User: The target is the DnaA C-terminal domain-containing protein from Leptospira langatensis, possibly just one domain of it: MWSSDGGSDKSISQRRDPVNSKLKSSYPERLCIERRGAAYYGFLPDFPECQAETSDSEIEVIDALKHWLAQTKGAKSPAAISFIVITPQVSKIIGDAAHNHGLSIIDLLKKGRYPEVVVARREAFLALLEIKLSKSQIGRIFNMEHTSVLYSIRRSKEELIR

The starting design is a 76-residue minibinder: SKMIKKEIKEYQNINNEKKKILDELEAQFEEAKKAGKADSKRGKELKAQIAEVSQAMPKVFLKQVKAERELKKLNQ

Here is the predicted structure of the unmutated complex.
Amino acid sequence: MWSSDGGSDKSISQRRDPVNSKLKSSYPERLCIERRGAAYYGFLPDFPECQAETSDSEIEVIDALKHWLAQTKGAKSPAAISFIVITPQVSKIIGDAAHNHGLSIIDLLKKGRYPEVVVARREAFLALLEIKLSKSQIGRIFNMEHTSVLYSIRRSKEELIR
Amino acid sequence: SKMIKKEIKEYQNINNEKKKILDELEAQFEEAKKAGKADSKRGKELKAQIAEVSQAMPKVFLKQVKAERELKKLNQ
Repeated sequence: MWSSDGGSDKSISQRRDPVNSKLKSSYPERLCIERRGAAYYGFLPDFPECQAETSDSEIEVIDALKHWLAQTKGAKSPAAISFIVITPQVSKIIGDAAHNHGLSIIDLLKKGRYPEVVVARREAFLALLEIKLSKSQIGRIFNMEHTSVLYSIRRSKEELIR
Repeated sequence: SKMIKKEIKEYQNINNEKKKILDELEAQFEEAKKAGKADSKRGKELKAQIAEVSQAMPKVFLKQVKAERELKKLNQ
């Protein structure tokens, strides 16, 4: 169903999608946390209608979104849900890259194919590498295979050399 | 203590009812989508109702989480 595959060896062959609790993706769900003044604001990039904001702690936002995801999209308890948490530091880097191109952080985190999104994403990848995230961590944040992240980074280096 | 447990159950019940509504709306939207009518007036109304219910649930879950943390403090 998603497409696919490009040359990674992610063979879709015999691994079936989990029936209920991980229906649409082989990765854990992503949760993006932004600090806005004294408040923490959280959302799920794949379900942007699901948002929570609190002045108390980001843990409360995470737990509230675990409850939402467990109840609306899966059968397991909230305690069993683990997010890929996009921290406030990482969210700021991605948001700044998006802003440089007239885009939002959500534009970069959702699938997109047009050139301005690709360029902005590449800028974010390079900045995240600078703070020592691995290509695999970046892939999980952007819901991309690490080989796609590698390709994007290599194109940037080739373009800079030319 | 007992008041907080009752409050938590109340929040759970509210979201259980919202989930039932959400499931029904999503089923109706899937039928519209299969009929090629996701962008019809009814399909757009279903999308709006689904979004409204979905946006309301995290607020109630946040209240539930705050109450659960308070109960945990009282039991320590």

Where does it sit?

Model: Its two helices lie against a target helix running through E60 to K73, and a neighboring stretch from E49 to D56. Binder F61 rests on the target helix, N15 and N16 hydrogen-bond to target Q71, and binder K66 and R69 pair with acidic side chains. All structures and binding outcomes here are computed, with nothing measured.

User: Call the best design so far the parent sequence. The first round tries F61->T, replacing a ring that lies against target A64, H67, W68 and Q71. What happens?

Model: Predicted binding is greatly reduced, and no reliable pose emerges. Threonine is probably too small and polar to cover that surface.

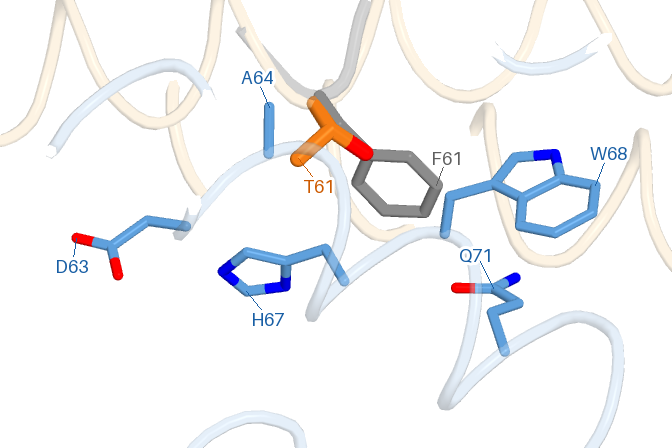
F61->T laid onto the parent pose, with the old side chain gray, the new one orange and target A64, H67, W68 and Q71 blue. These views use one predicted model apiece and draw its polar contacts as dashes; the description keeps to bonds found in a majority of the models.

User: And F61->Y, against the same residues?

Model: It ranks far lower, again without a dependable pose. Tyrosine adds only a hydroxyl, so the site seems sensitive to polarity or extra length.

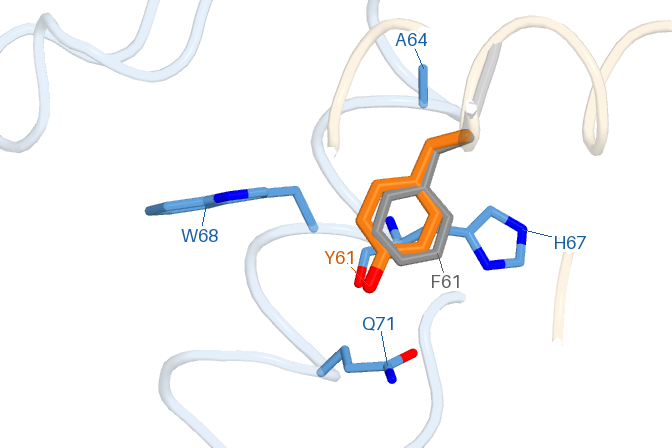
F61->Y laid onto the parent pose, beside target A64, H67, W68 and Q71.

User: Binder V65 leans on target E60 and D63. What does V65->A do?

Model: The modelled interaction gets much weaker, and the binder cannot be placed with confidence. Valine's branches likely supply packing that alanine cannot, even against charged residues.

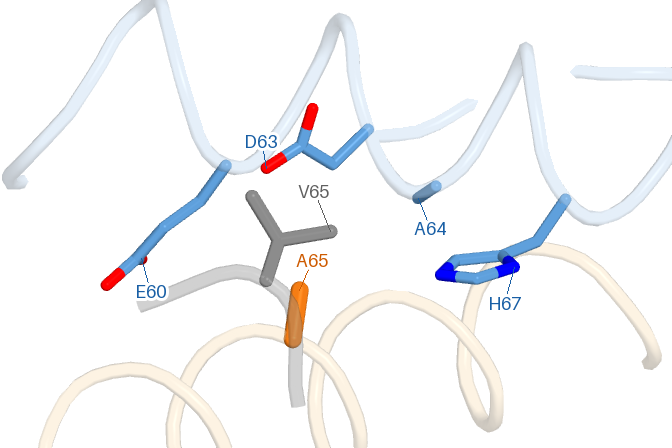
V65->A with target E60, D63, A64 and H67.

User: What about Q64->L, where the glutamine only grazes target H67?

Model: This replacement is predicted to be deleterious. Leucine grazes H67 too, so the contacts do not explain the result.

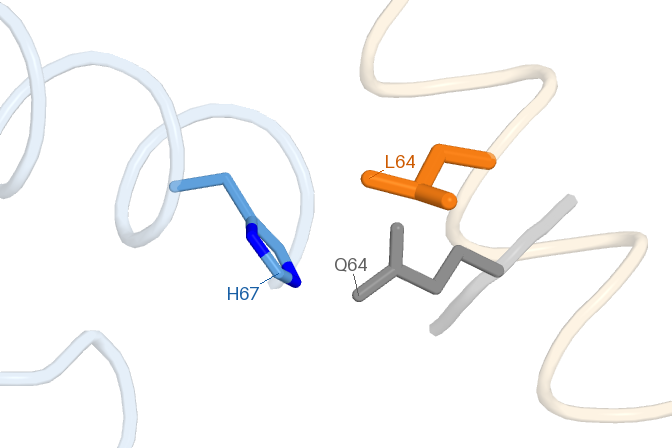
Q64->L beside target H67.

User: Binder A51 has no consistent target contact. How does A51->F fare?

Model: The modelled interface improves, and F51 enters the parent sequence. The ring reaches target P48 and E49. Covering this loop apparently outweighs the loss of binder Q55's contact with target E49, and of those from binder L62 and K66 to target T54.

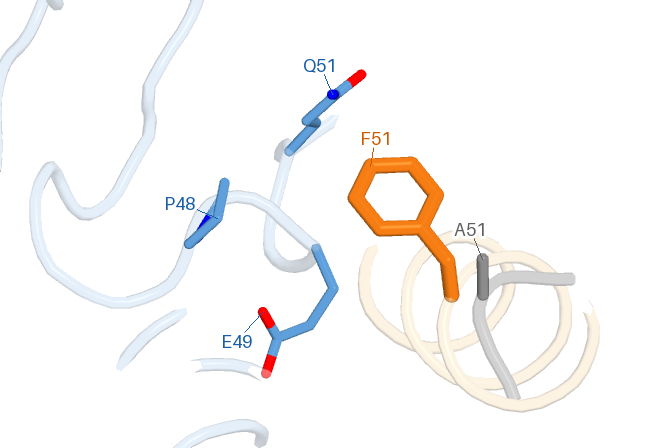
A51->F with target P48, E49 and Q51.

User: Binder E26 forms a salt bridge with target K73. What comes of E26->Y?

Model: It ranks lower, so E26 stays. Tyrosine rests on target P18 and hydrogen-bonds to E49, but the K73 bridge goes, as does one between binder K66 and target E60. Those losses may cost more than the ring gains.

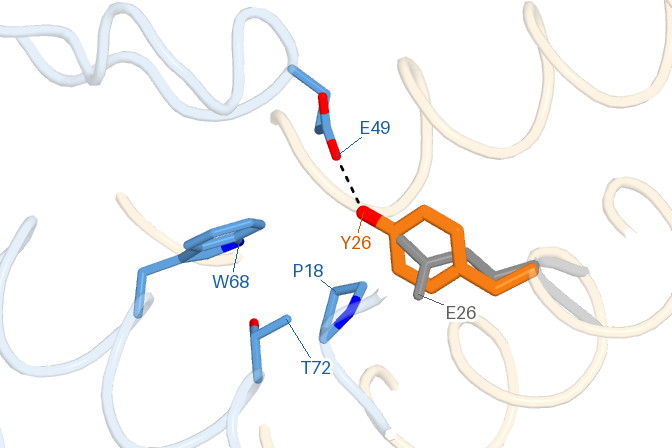
E26->Y in the new pose, near target P18, E49, W68 and T72.

User: Back at V65, which touches target E60 and D63, what about V65->K?

Model: Predicted binding is reduced. Despite the nearby acids, lysine finds no lasting partner. The binder shifts, and its F61 loses target W68 and Q71. Together with the alanine result, this suggests a need for compact nonpolar bulk.

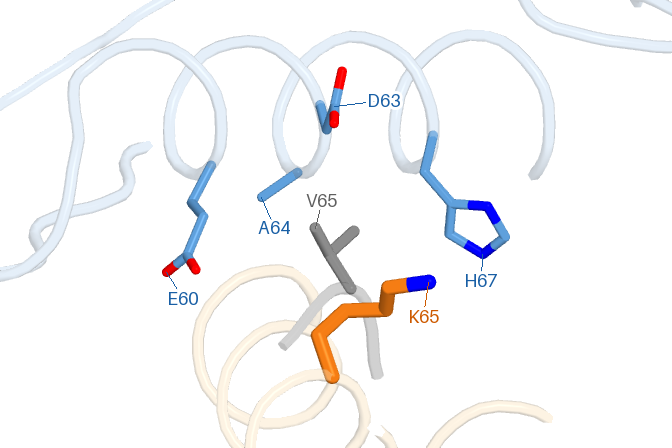
V65->K with target E60, D63, A64 and H67.

User: Does E10->T matter, given that binder E10 makes no regular contact with the target?

Model: It is predicted to be neutral and is not kept. Threonine stays out of the interface as well.

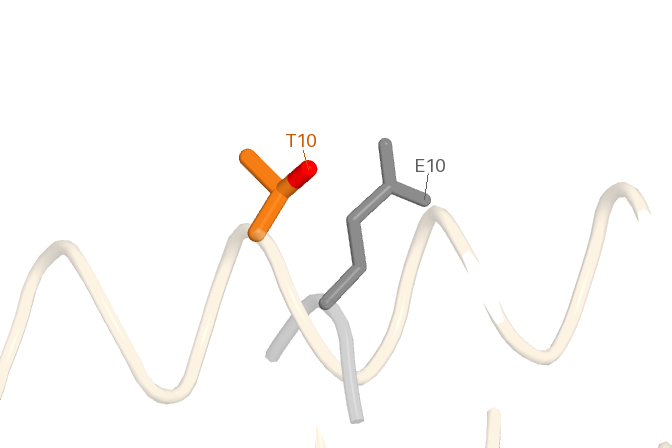
E10->T, with no target residue near enough to draw.

User: Binder P58 now sits against target Q51, A52 and W68. What follows from P58->T?

Model: The modelled interaction gets stronger, and T58 is carried forward. Threonine still touches Q51 and W68 and adds a hydrogen bond to the Q51 backbone, in a target strand. That bond plausibly helps, as may removing proline from a helix, although binder S54 loses a backbone hydrogen bond to target W68.

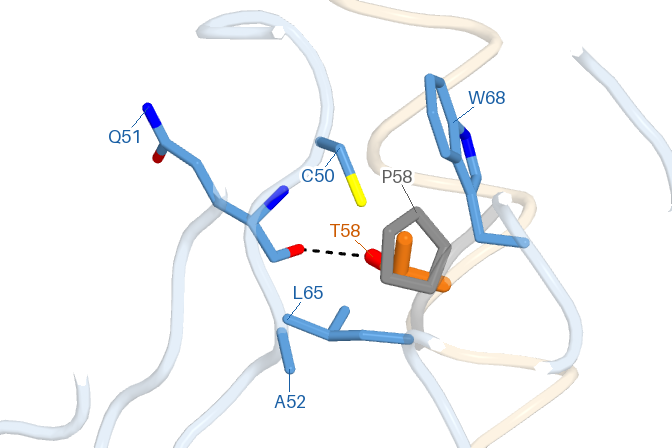
P58->T with target C50, Q51, A52 and W68.

User: Binder K19 lies along target Q71 and T72. How about K19->Q?

Model: The design ranks far lower and has no trustworthy pose. Lysine's long hydrocarbon stem may provide packing that glutamine cannot, though the lost charge could also matter.

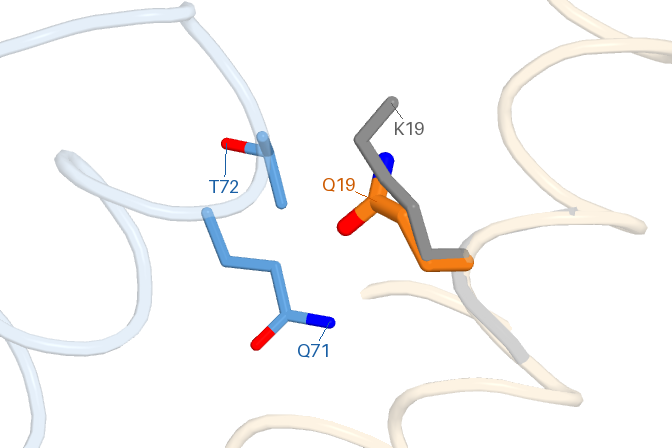
K19->Q laid onto the parent pose, beside target Q71 and T72.

User: And I50->T, where the isoleucine has no stable target contact?

Model: Predicted binding is essentially unchanged. Threonine makes no such contact either, and I50 remains.

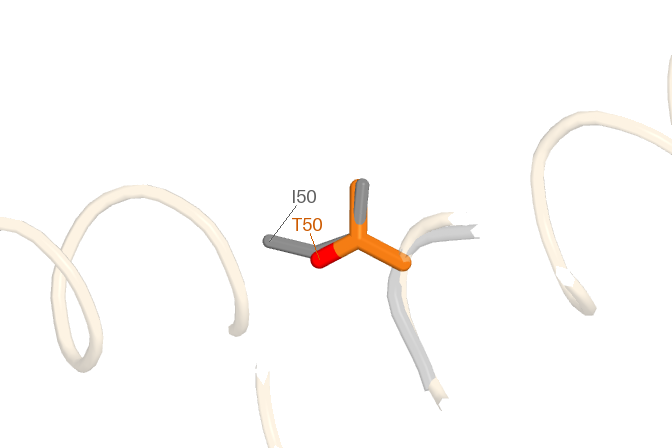
I50->T in the new pose, with no target residue close enough to show.

User: Binder F61 still meets target A64, H67, W68 and Q71. What does F61->Y do in the current parent sequence?

Model: The modelled interface deteriorates sharply. This time tyrosine keeps those neighbors and hydrogen-bonds to Q71, but binder L22, E26 and F51 lose target T72, K73 and P48, respectively. Accommodating the hydroxyl seems to disturb the fit elsewhere.

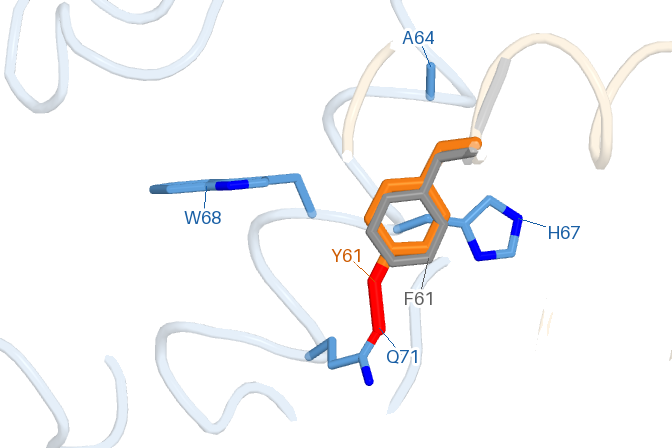
F61->Y in the new pose, with target A64, H67, W68 and Q71.

User: Binder M57 rests on target T72. What is predicted for M57->R?

Model: It is predicted to be strongly deleterious, leaving the pose uncertain. A charged group is probably hard to bury where the nonpolar methionine fits.

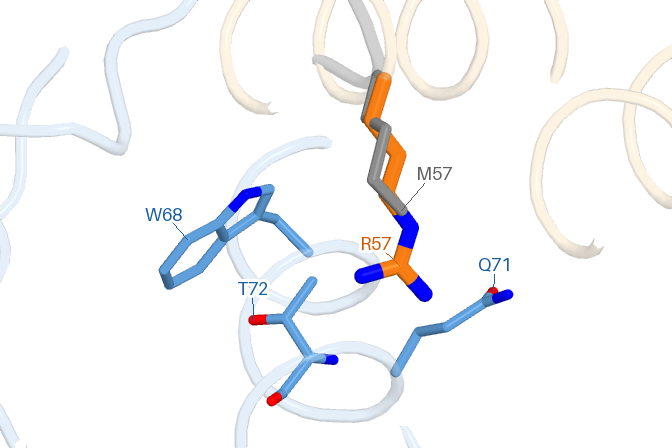
M57->R laid onto the parent pose, near target W68, Q71 and T72.

User: What about E45->L, at a binder position without a steady target partner?

Model: It ranks about level, so E45 is retained. Leucine finds no partner either. Elsewhere, binder K66 gains a salt bridge to target D56 while binder K59 loses target E53.

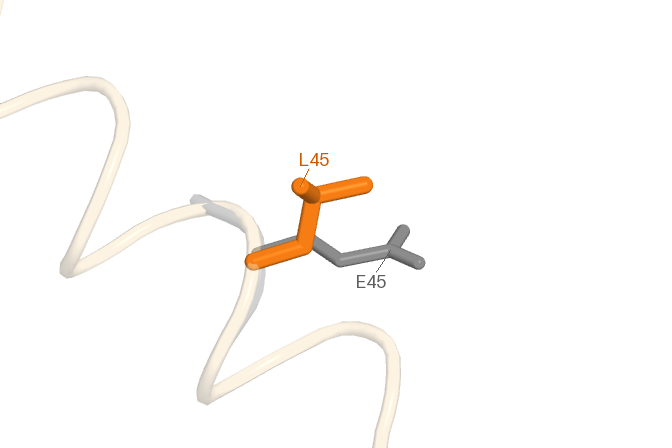
E45->L, with no target residue in drawing range.

User: Binder E26 now bridges to target K73 while lying near the like-charged target E49. How does E26->Y do in this round?

Model: Predicted binding is improved, and Y26 joins the parent sequence. It contacts target N20 and E49 and hydrogen-bonds to E49 and K73. Binder F29 also gains target D17 and P18, and binder K47 pairs with D17. Relief of charge repulsion and wider loop coverage probably both help. Only P58->T separates this background from the earlier attempt, so one replacement can reverse another's effect.

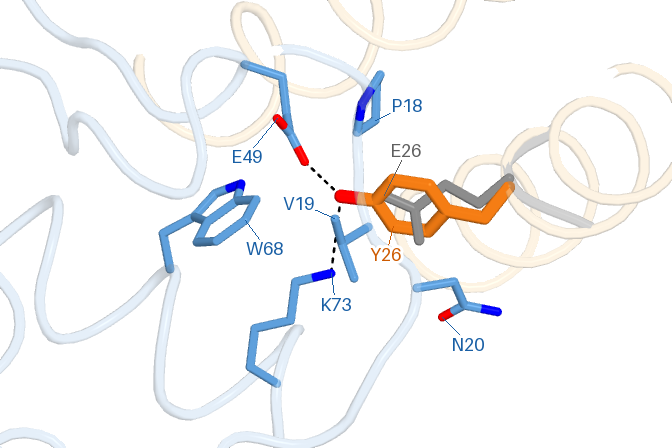
E26->Y in the new pose, with target P18, N20, E49 and K73.

User: Binder L62 nestles among target T54, E60 and A64. What happens with L62->K?

Model: The modelled interaction gets weaker. Lysine hydrogen-bonds to the backbone of target E53 but gives up leucine's packing, apparently a poor trade.

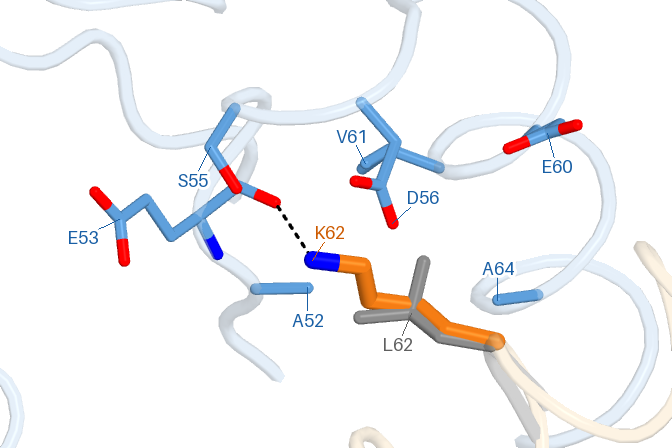
L62->K with target E53, D56, E60 and A64.

User: And D39->N, in the binder's loop, where aspartate just brushes target K10?

Model: There is little predicted change, and it is not adopted. Asparagine has no persistent contact, and the backbone hydrogen bond between binder N15 and target Q71 disappears without evident cost.

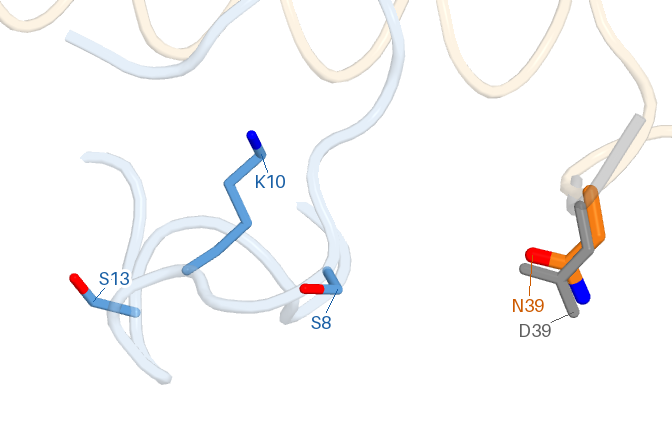
D39->N near target S8, K10 and S13.

User: Binder S54 touches target E49 and hydrogen-bonds to its backbone and to target W68. What does S54->Y give?

Model: Predicted binding is greatly reduced. Tyrosine lies against target E49, W68 and T72 and bonds to K73, but serine's hydrogen bonds vanish. Binder Y26 loses its E49 packing and K73 bond, and binder K19 loses target Q71. The ring likely crowds a tight polar spot.

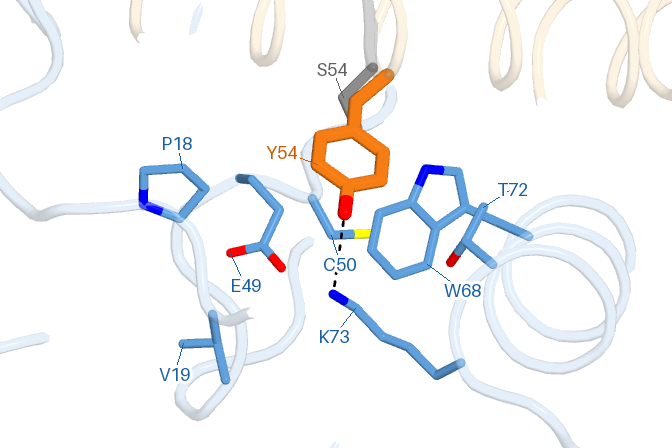
S54->Y with target E49, W68, T72 and K73.

User: Binder K47 has a salt bridge to target D17 and touches P18. How about K47->W?

Model: This is predicted to be neutral, so K47 stays. Tryptophan reaches target M1 and E49, while binder Y26 loses target N20 and binder F29 loses target D17 and P18. Gains and losses appear to cancel.

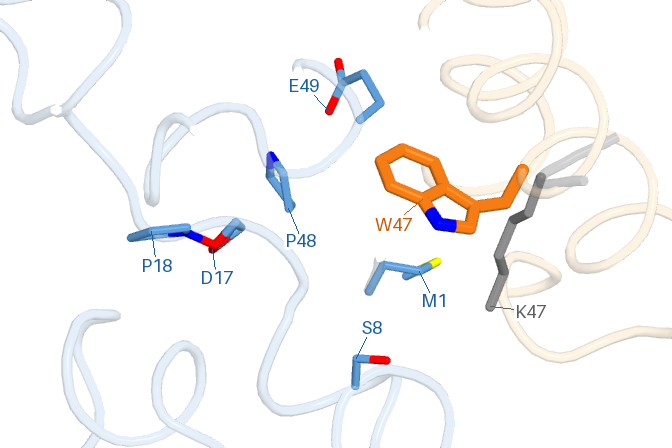
K47->W with target M1, D17, P18 and E49.

User: Which design is best overall?

Model: The one carrying A51->F, P58->T and E26->Y: SKMIKKEIKEYQNINNEKKKILDELYAQFEEAKKAGKADSKRGKELKAQIFEVSQAMTKVFLKQVKAERELKKLNQ

It ranks far higher than the start, and its interface is predicted with confidence.

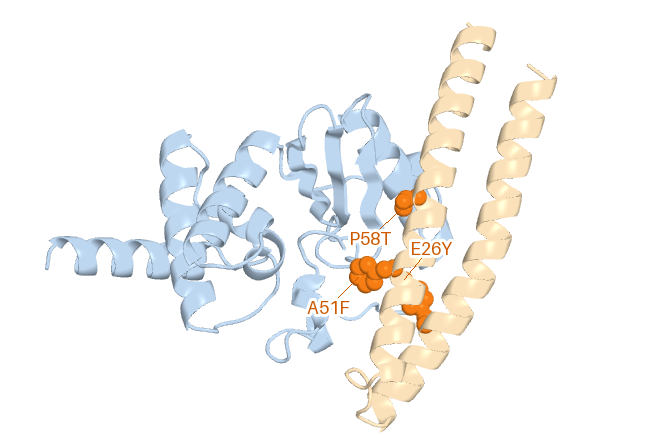
The final complex, with the target pale blue, the binder pale orange and the side chains changed from the start as orange spheres.

User: What does this target want from a binder?

Model: Along the target helix, the predictions favor close, largely nonpolar packing from binder F61, M57, L62 and V65, and from the stem of K19. Beside it, they favor small hydroxyl side chains, S54 and T58, bonding to the backbone of target E49 and Q51. Aromatic F51 and Y26 extend the interface onto the target loops, though Y26 helps only once T58 is present. Binder K66 and R69 complement target D56, E60 and D63, but no replacement tests them.

The predictions argue against shrinking binder F61 or V65, adding a hydroxyl to F61, putting positive charge at 57, 62 or 65, or placing a bulky ring at 54. They also disfavor glutamine at 19 and leucine at 64. A new hydrogen bond is not expected to help if it costs the packing around it.